Binder variants against a DUF3892 domain-containing protein from Wohlfahrtiimonas

The starting design is a 67-residue minibinder that pairs one of its strands with a strand of the target, a DUF3892 domain-containing protein from Wohlfahrtiimonas, and rests two helices on the surrounding surface. All structures and binding effects here are computed estimates, untested by experiment.

Target sequence: MTTADFYIYKIKKDAQGNIAGARIRRVDVDQTGKISVKSSRYAIKSLLCDLLKTQKIAFATAHYAKNQKLWTPMHAVNLVIIGDAEYLRIDEAEIAKDDLGQLPEFL

Starting design: DPMAELAKREYYDAFKNEPKEGEIVSILAIQPDGRYSVHTFQKQNGKRVLLSSVSKSLKELVDYLLQ

Here is the predicted structure of the unmutated complex.
């Protein structure tokens, strides 16, 4: 079961199809185990990578099911570094490409 | 304030039609000096209103995000 401090739920791609930035939301679990998802923030990719390098904040991709009004986490987000380049991936493959799976995009 | 003007453009781009009236959102940005900015907006009467702009170190940003 994927747990995280933040959900990534929408992405913005650059002209090359790489991730430019993402919309994220804070995930809180109350004392009864109920999950609440807080207000949205926008962060560029390099800022997300800086946060992941601290190893203090966990991210997961997530989907909002409108009909059920329910957030469903999908995959833990990993930082993959190849040389000087940084990539956001939902696996741990050493591939020089961002891959956060299927997420809605915004322009 | 140049940082605030950049944050307003990023808010428009990132949240064009998504925040509903009264909803609060933030833009997280990297400053040229390596610090991080948090710009907080609320949609009030159909307008995006800047509520605050603060500068943070990486440690302060992490603490803020995890509070």

In the binder's first strand, S26 and L28 form backbone hydrogen bonds with target Y42, while L28 and I30 pack against target L47. Binder Y36, on the second strand, meets target L47 and D50. The first helix sets A14 and F15 against target Y42, and E18 in the following loop forms a salt bridge with target R23. The second helix lays L58, L61, V62, L65 and L66 along a largely hydrophobic surface that includes target F6, L51 and I57.

Each mutant is made from, and compared with, the parent: the best design so far, initially the starting design.

1. With L65->V, the modeled complex seems far more loosely bound. In the parent, this second-helix leucine packs against target F6, R41, L51 and I57, whereas valine reaches only F6. The shorter side chain probably leaves a hydrophobic recess underfilled, and its beta branching suits a helix less well. New contacts from binder E18 to target Y9 and R25 do not make up the difference.

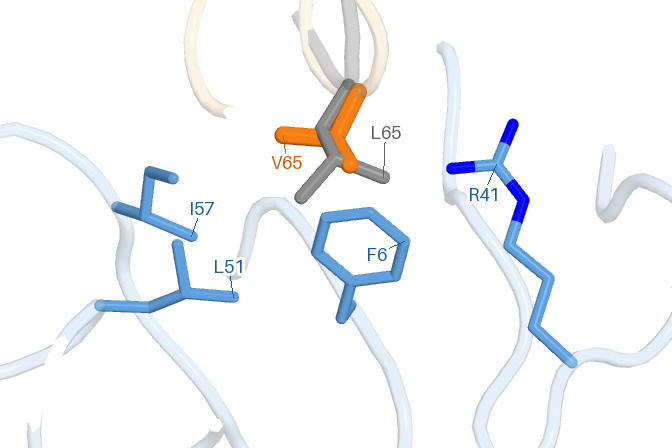
Binder L65->V beside target F6, R41, L51 and I57, with the old side chain gray, the new one orange and target residues blue. In every panel, a dashed line is a polar contact in that particular model; the text follows the consensus of the predictions, so the two can differ.

2. Bottom line on L66->F: poorer predicted binding. Near the end of the second helix, phenylalanine keeps leucine's contacts with target D5, R26 and I57 and adds target F6. Elsewhere, binder L28 gains a backbone bond to target I44, but binder F15 and S26 lose target S40, and binder L61 loses target L51. The ring may fit only by shifting the rest of the interface.

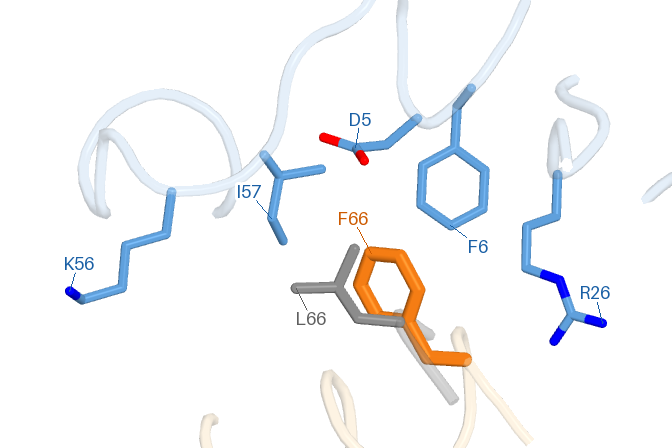
Binder L66->F among target D5, F6, R26, K56 and I57.

3. Outcome of L28->H: it is predicted to destabilize the complex greatly. The parent's leucine projects from the paired strand onto target R41, A43 and L47, while its backbone bonds to target Y42. The mutant cannot be placed reliably on the target. A polar ring is probably costly to bury where an aliphatic side chain fits.

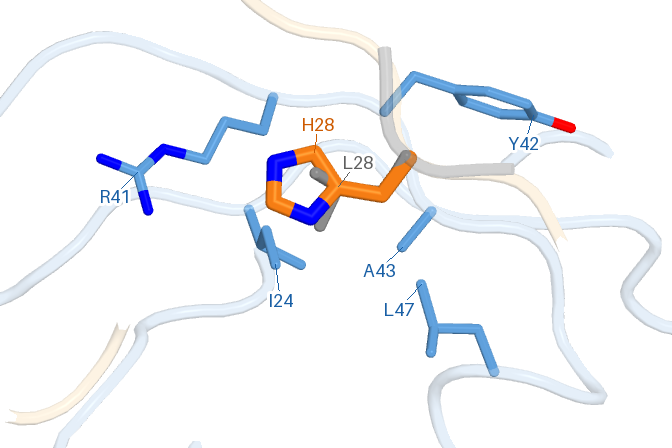
Binder L28->H with target I24, R41, Y42, A43 and L47.

4. With Y64->T, the modeled complex seems about as tightly bound. The second-helix tyrosine lies against target R41 and hydrogen-bonds to it. Threonine makes no lasting contact, and binder L65 also loses touch with that arginine. These interactions appear to contribute little on balance, and the parent stays as it is.

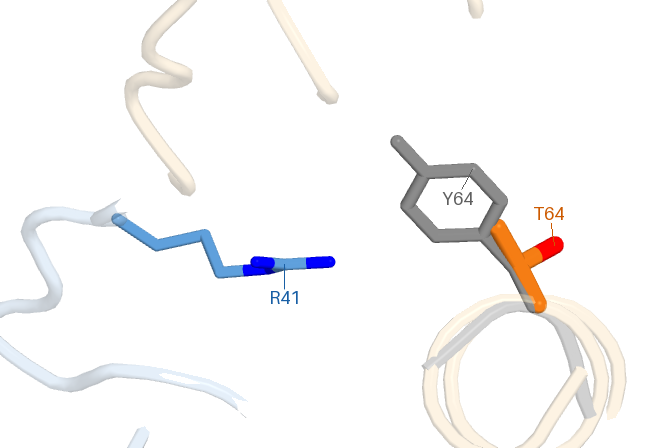
Binder Y64->T next to target R41.

5. Bottom line on A29->L: improved predicted binding. This first-strand alanine only grazes target L47, and leucine merely brushes target I44 and L47. Binder A14 gains contact with target F106, while binder S26 loses its backbone bond to target S40. The direct contacts hardly explain the gain, though leucine might pack the binder's own fold better. A29->L is carried forward.

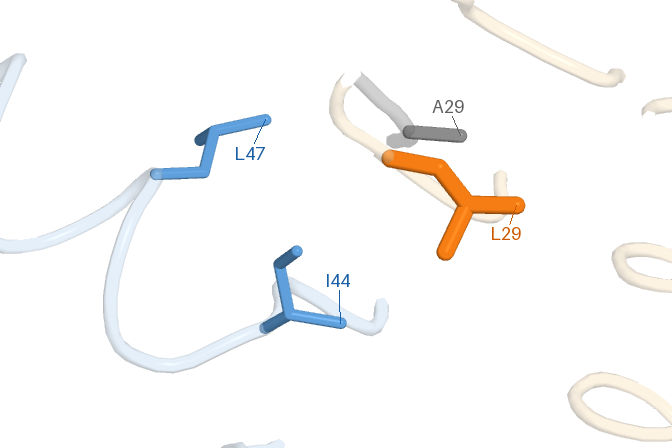
Binder A29->L near target I44 and L47.

6. Outcome of F15->L: it destabilizes the modeled complex. From the first helix, phenylalanine spreads across target R23, S40, R41 and Y42, and leucine holds none of them consistently. The salt bridge from binder D13 to target K12 also goes, although binder E18 picks up target Y9 and R25. This site seems to need the breadth of an aromatic ring as well as hydrophobicity.

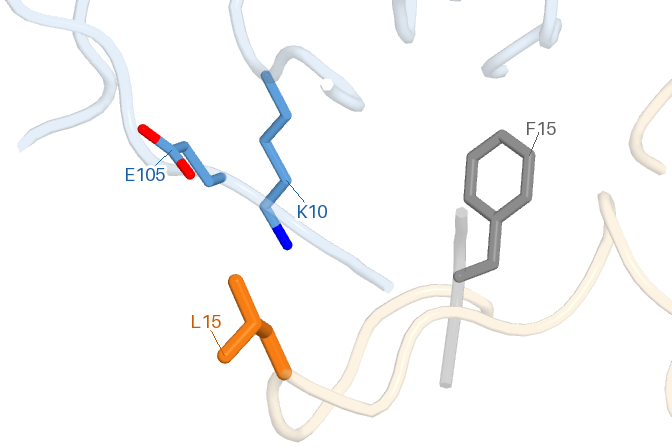
Binder F15->L with target K10 and E105, the parent overlaid on the mutant's pose.

7. With V62->E/L65->E, the complex is predicted to be far more loosely bound. In the parent's second helix, V62 covers target K56 and I57, and L65 sits among target F6, R41, L51 and I57. No dependable binding arrangement emerges for the mutant. Burying carboxylates here likely costs more than the nearby positive charges repay, but the share of each edit is unknown.

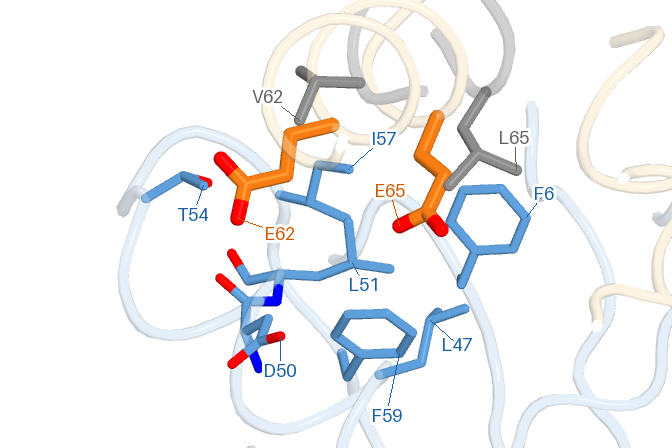
Binder V62->E/L65->E laid onto the parent's pose, near target F6, L51, T54 and I57.

8. Bottom line on A14->L: predicted binding is essentially unaffected. Leucine keeps the first-helix alanine's backbone bond to target R23 and its packing with target Y42 and F106, and it also reaches target K12. Its neighbor F15, however, loses target S40 and R41. Gain and loss may cancel, and the edit is not kept.

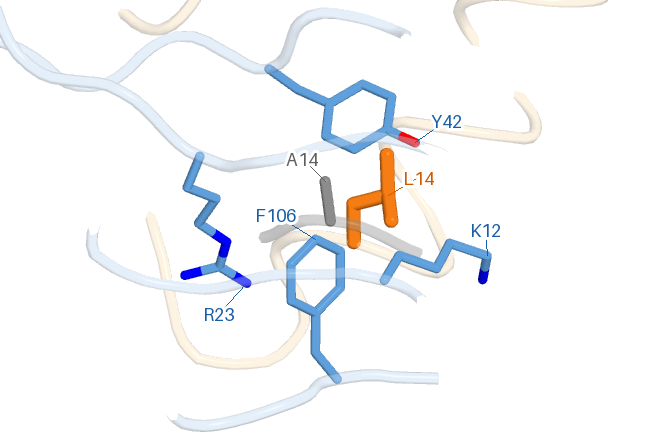
Binder A14->L among target K12, R23, Y42 and F106.

9. Outcome of L28->A/L65->W: strong destabilization is predicted. The parent's leucines cover adjoining patches, L28 at target A43 and L47, and L65 at target F6, L51 and I57. The mutant has no well-defined position on the target. Alanine may leave a hollow while tryptophan crowds its own site, and either could account for the result.

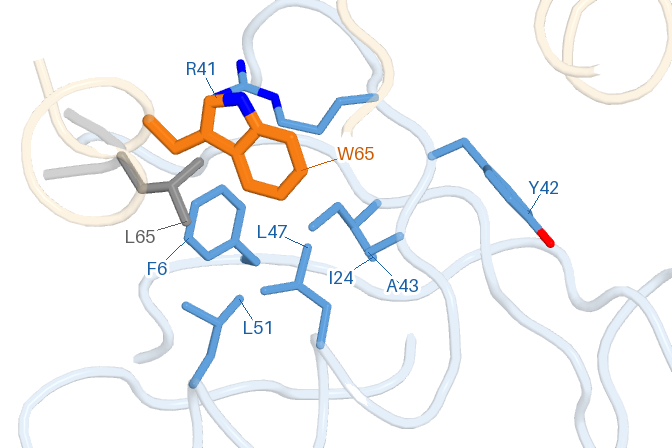
Binder L65->W with target F6, R41, L47 and L51 among the surrounding residues.

10. With A4->L/Y36->S, the modeled complex seems more tightly bound. Position 4, in the first helix, has no persistent target contact before or after. Serine gives up tyrosine's packing and hydrogen bond with target D50 and only skims target L47, while binder L58 gains contact with target D50. The contacts offer no clear explanation, and neither edit can be credited alone. Both pass into the new parent.

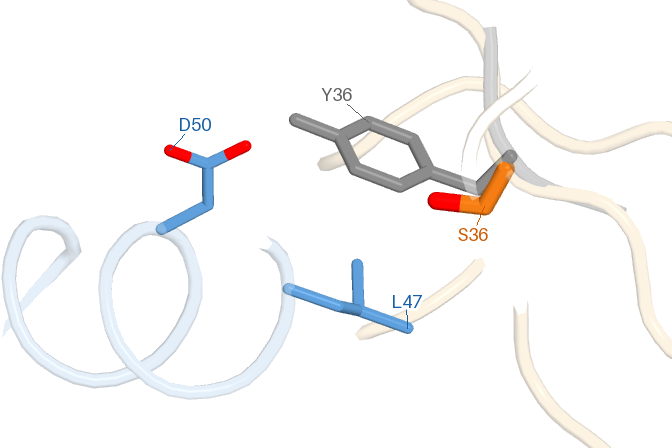
Binder Y36->S beside target L47 and D50.

11. Bottom line on V25->M/L58->K: much poorer predicted binding. In the parent, first-strand V25 lies at the fringe of target S40, and second-helix L58 rests on target D50 and T54. The mutant does not dock convincingly, so nothing supports a salt bridge from lysine to target D50. Lost hydrophobic cover is a plausible cause, though methionine could also disturb the fold.

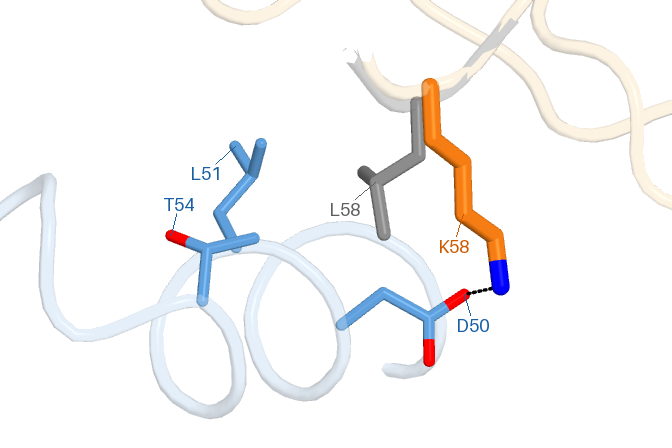
Binder L58->K near target D50, L51 and T54.

12. Outcome of E18->D/I30->T: the pair is expected to destabilize the complex. The loop glutamate forms salt bridges with target K10 and R23, which the shorter aspartate fails to maintain. On the first strand, threonine trades isoleucine's packing against target I44, S46 and L47 for a hydrogen bond to S46. Either loss could matter, despite a new contact between binder L28 and target R41.

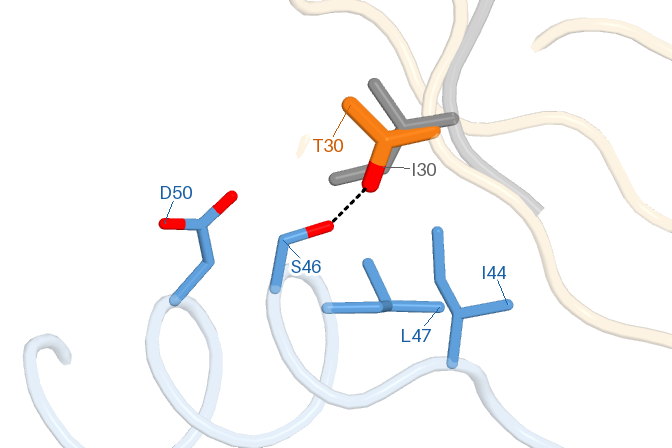
Binder I30->T with target I44, S46, L47 and D50.

13. With A14->V/I24->Y, the computed complex seems more loosely bound. Valine retains alanine's contacts and adds packing against target R23. On the first strand, tyrosine stays as marginal to target S39 and S40 as isoleucine is. The contacts do not explain the decline. Valine's low helix preference or tyrosine's bulk might strain the binder itself.

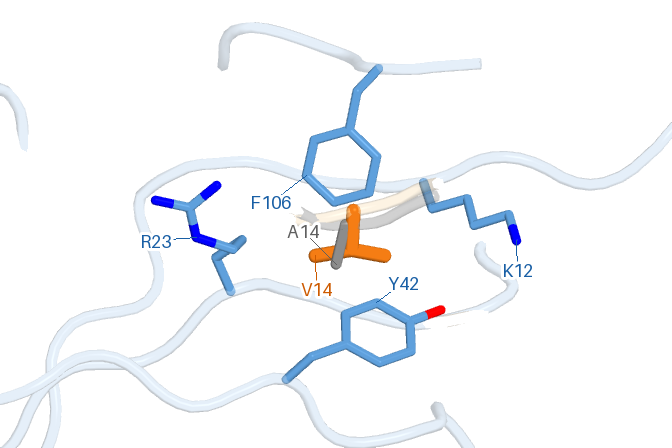
Binder A14->V among target K12, R23, Y42 and F106.

14. Bottom line on S26->N/L61->K: far poorer binding in the prediction. In the parent, S26 lies against target R41 and pairs its backbone with target Y42, while second-helix L61 covers target L47 and L51. The mutant sits differently, with neither new residue steadily engaged. A charge facing those target leucines is probably unfavorable, and asparagine may also weaken the strand pairing.

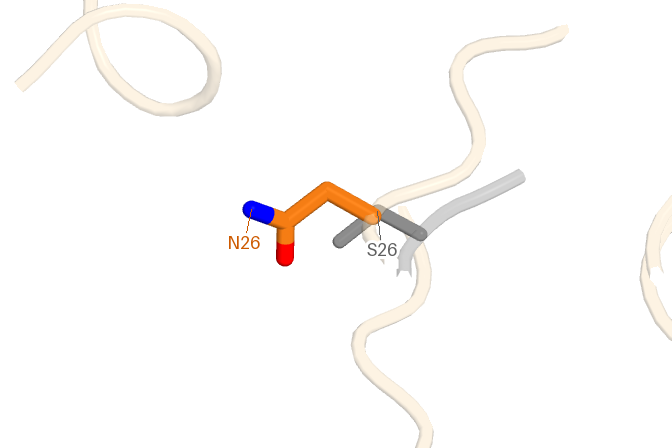
Binder S26->N, the parent overlaid on the mutant's pose, with no target residue close enough to draw.

15. Outcome of Y12->D: it destabilizes the predicted complex. Neither residue at this first-helix position stays in contact with the target. The only contact change is that target R41 packs with binder L28 in place of S26. The cause is probably indirect, perhaps aspartate weakening the helix or its packing within the binder.

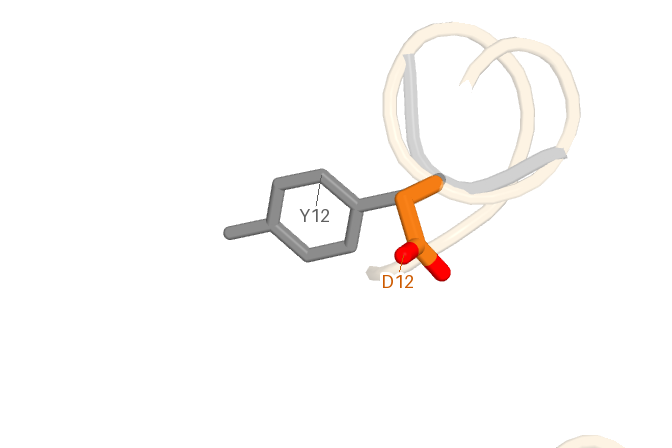
Binder Y12->D, with no target residue near enough to show.

16. With L61->W/Q67->E, the modeled complex seems much more loosely bound. The parent's L61 fits against target L47 and L51, and its terminal Q67 makes a backbone hydrogen bond to target R26. The mutant's placement is too uncertain to give contacts. Glutamate could in principle keep a backbone bond, so crowding by tryptophan is plausible, but the two edits are not separated.

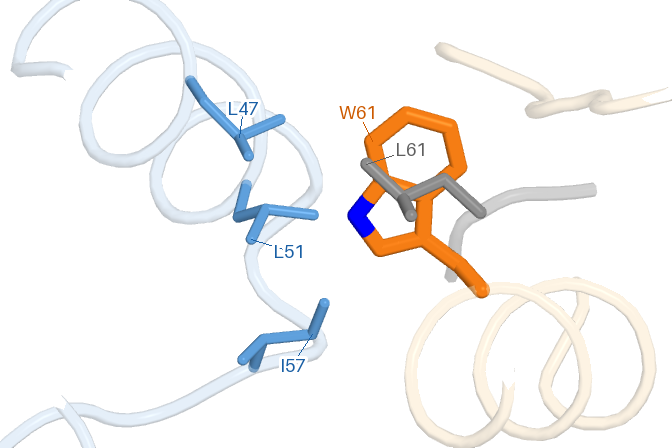
Binder L61->W beside target L47, L51 and I57.

17. Bottom line on S36->Y/S53->A: improved binding is predicted. Where serine hardly reaches target L47, the restored tyrosine packs against L47 and D50 of the target and hydrogen-bonds to D50. Position 53, on the third strand, has no regular target contact either way. The recovered contacts may help, but mutant 10 improves while losing them, so the accompanying edits may matter in both cases. Both edits are carried forward.

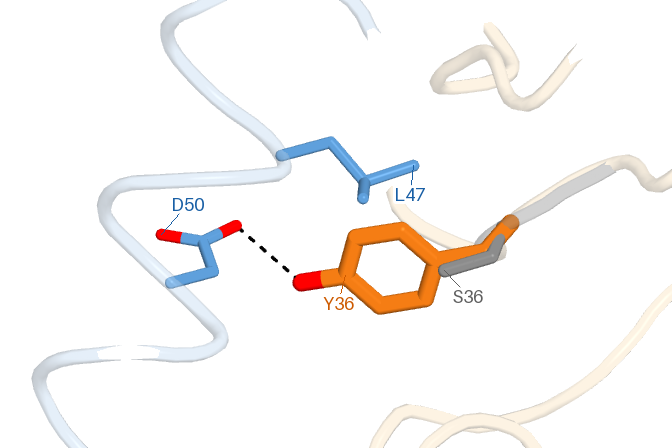
Binder S36->Y beside target L47 and D50.

18. Outcome of E10->I/F15->E: the modeled complex is greatly destabilized. In the first helix, isoleucine keeps E10's packing with target Y42 but cannot form its salt bridge to target K12. Glutamate at position 15 loses all the ring's contacts, despite target R23 and R41 flanking that site, and binder A14 comes away from target Y42. This fits a need for phenylalanine, though the lost salt bridge may contribute.

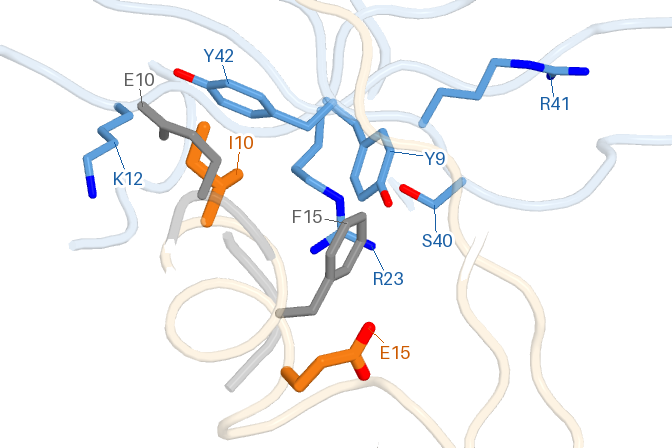
Binder E10->I/F15->E with target Y9, K12, R23, S40, R41 and Y42.

19. With L65->F, the predicted complex seems more loosely bound. Phenylalanine still meets target F6, L51 and I57, but loses target R41 and the backbone bond to target R26. Binder L66 also lets go of target D5, R26 and I57. The ring probably lifts the end of the helix, suggesting a site sized for leucine, with valine too short and phenylalanine too bulky.

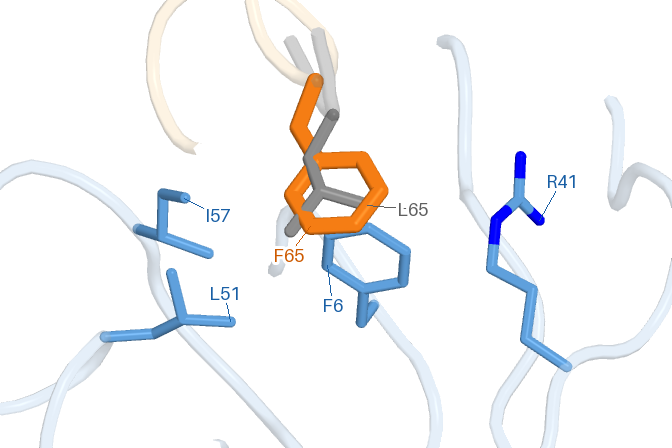
Binder L65->F among target F6, R41, L51 and I57.

The best design overall is mutant 17, which differs from the start by A4->L/A29->L/S53->A, position 36 having returned to tyrosine. It is predicted to bind far better than the starting design, and its interface is modeled with confidence.

Final design: DPMLELAKREYYDAFKNEPKEGEIVSILLIQPDGRYSVHTFQKQNGKRVLLSAVSKSLKELVDYLLQ

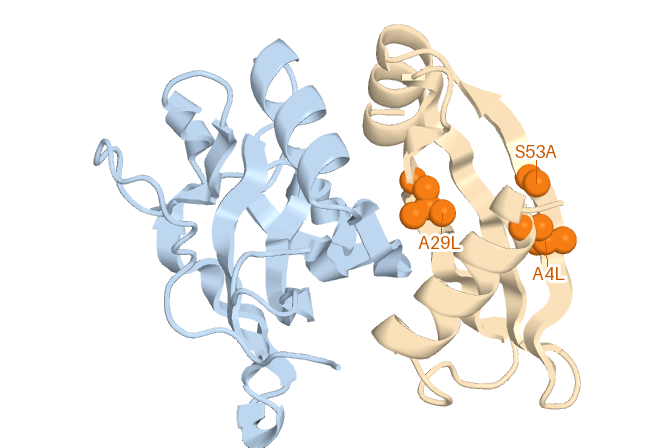
The whole final complex, with the target pale blue, the binder pale orange and the side chains of A4->L/A29->L/S53->A as orange spheres.

For this target, the predictions favor a binder strand paired with target Y42 and I44, supported by closely fitted aliphatic side chains. The clearest cases are leucine at binder 28, over target A43 and L47, and leucine at binder 65, among target F6, L51 and I57. Binder 66 also prefers leucine to phenylalanine. Binder I30, L58, L61 and V62 extend this hydrophobic face, although their evidence comes from paired edits.

On the first helix, the predictions favor phenylalanine at binder 15, across target R23 and Y42. Paired edits also suggest keeping glutamates at binder 10 and 18, within reach of target K12, K10 and R23. Binder 14 tolerates leucine and binder 64 threonine, while the value of binder Y36 is unresolved. Binder L4, L29 and A53 are worth retaining despite little or no target contact, with only L29 tested alone. The changes to avoid, by these predictions, are charged or polar groups in the central hydrophobic face, shorter or bulkier replacements for its leucines, and aspartate in place of binder Y12.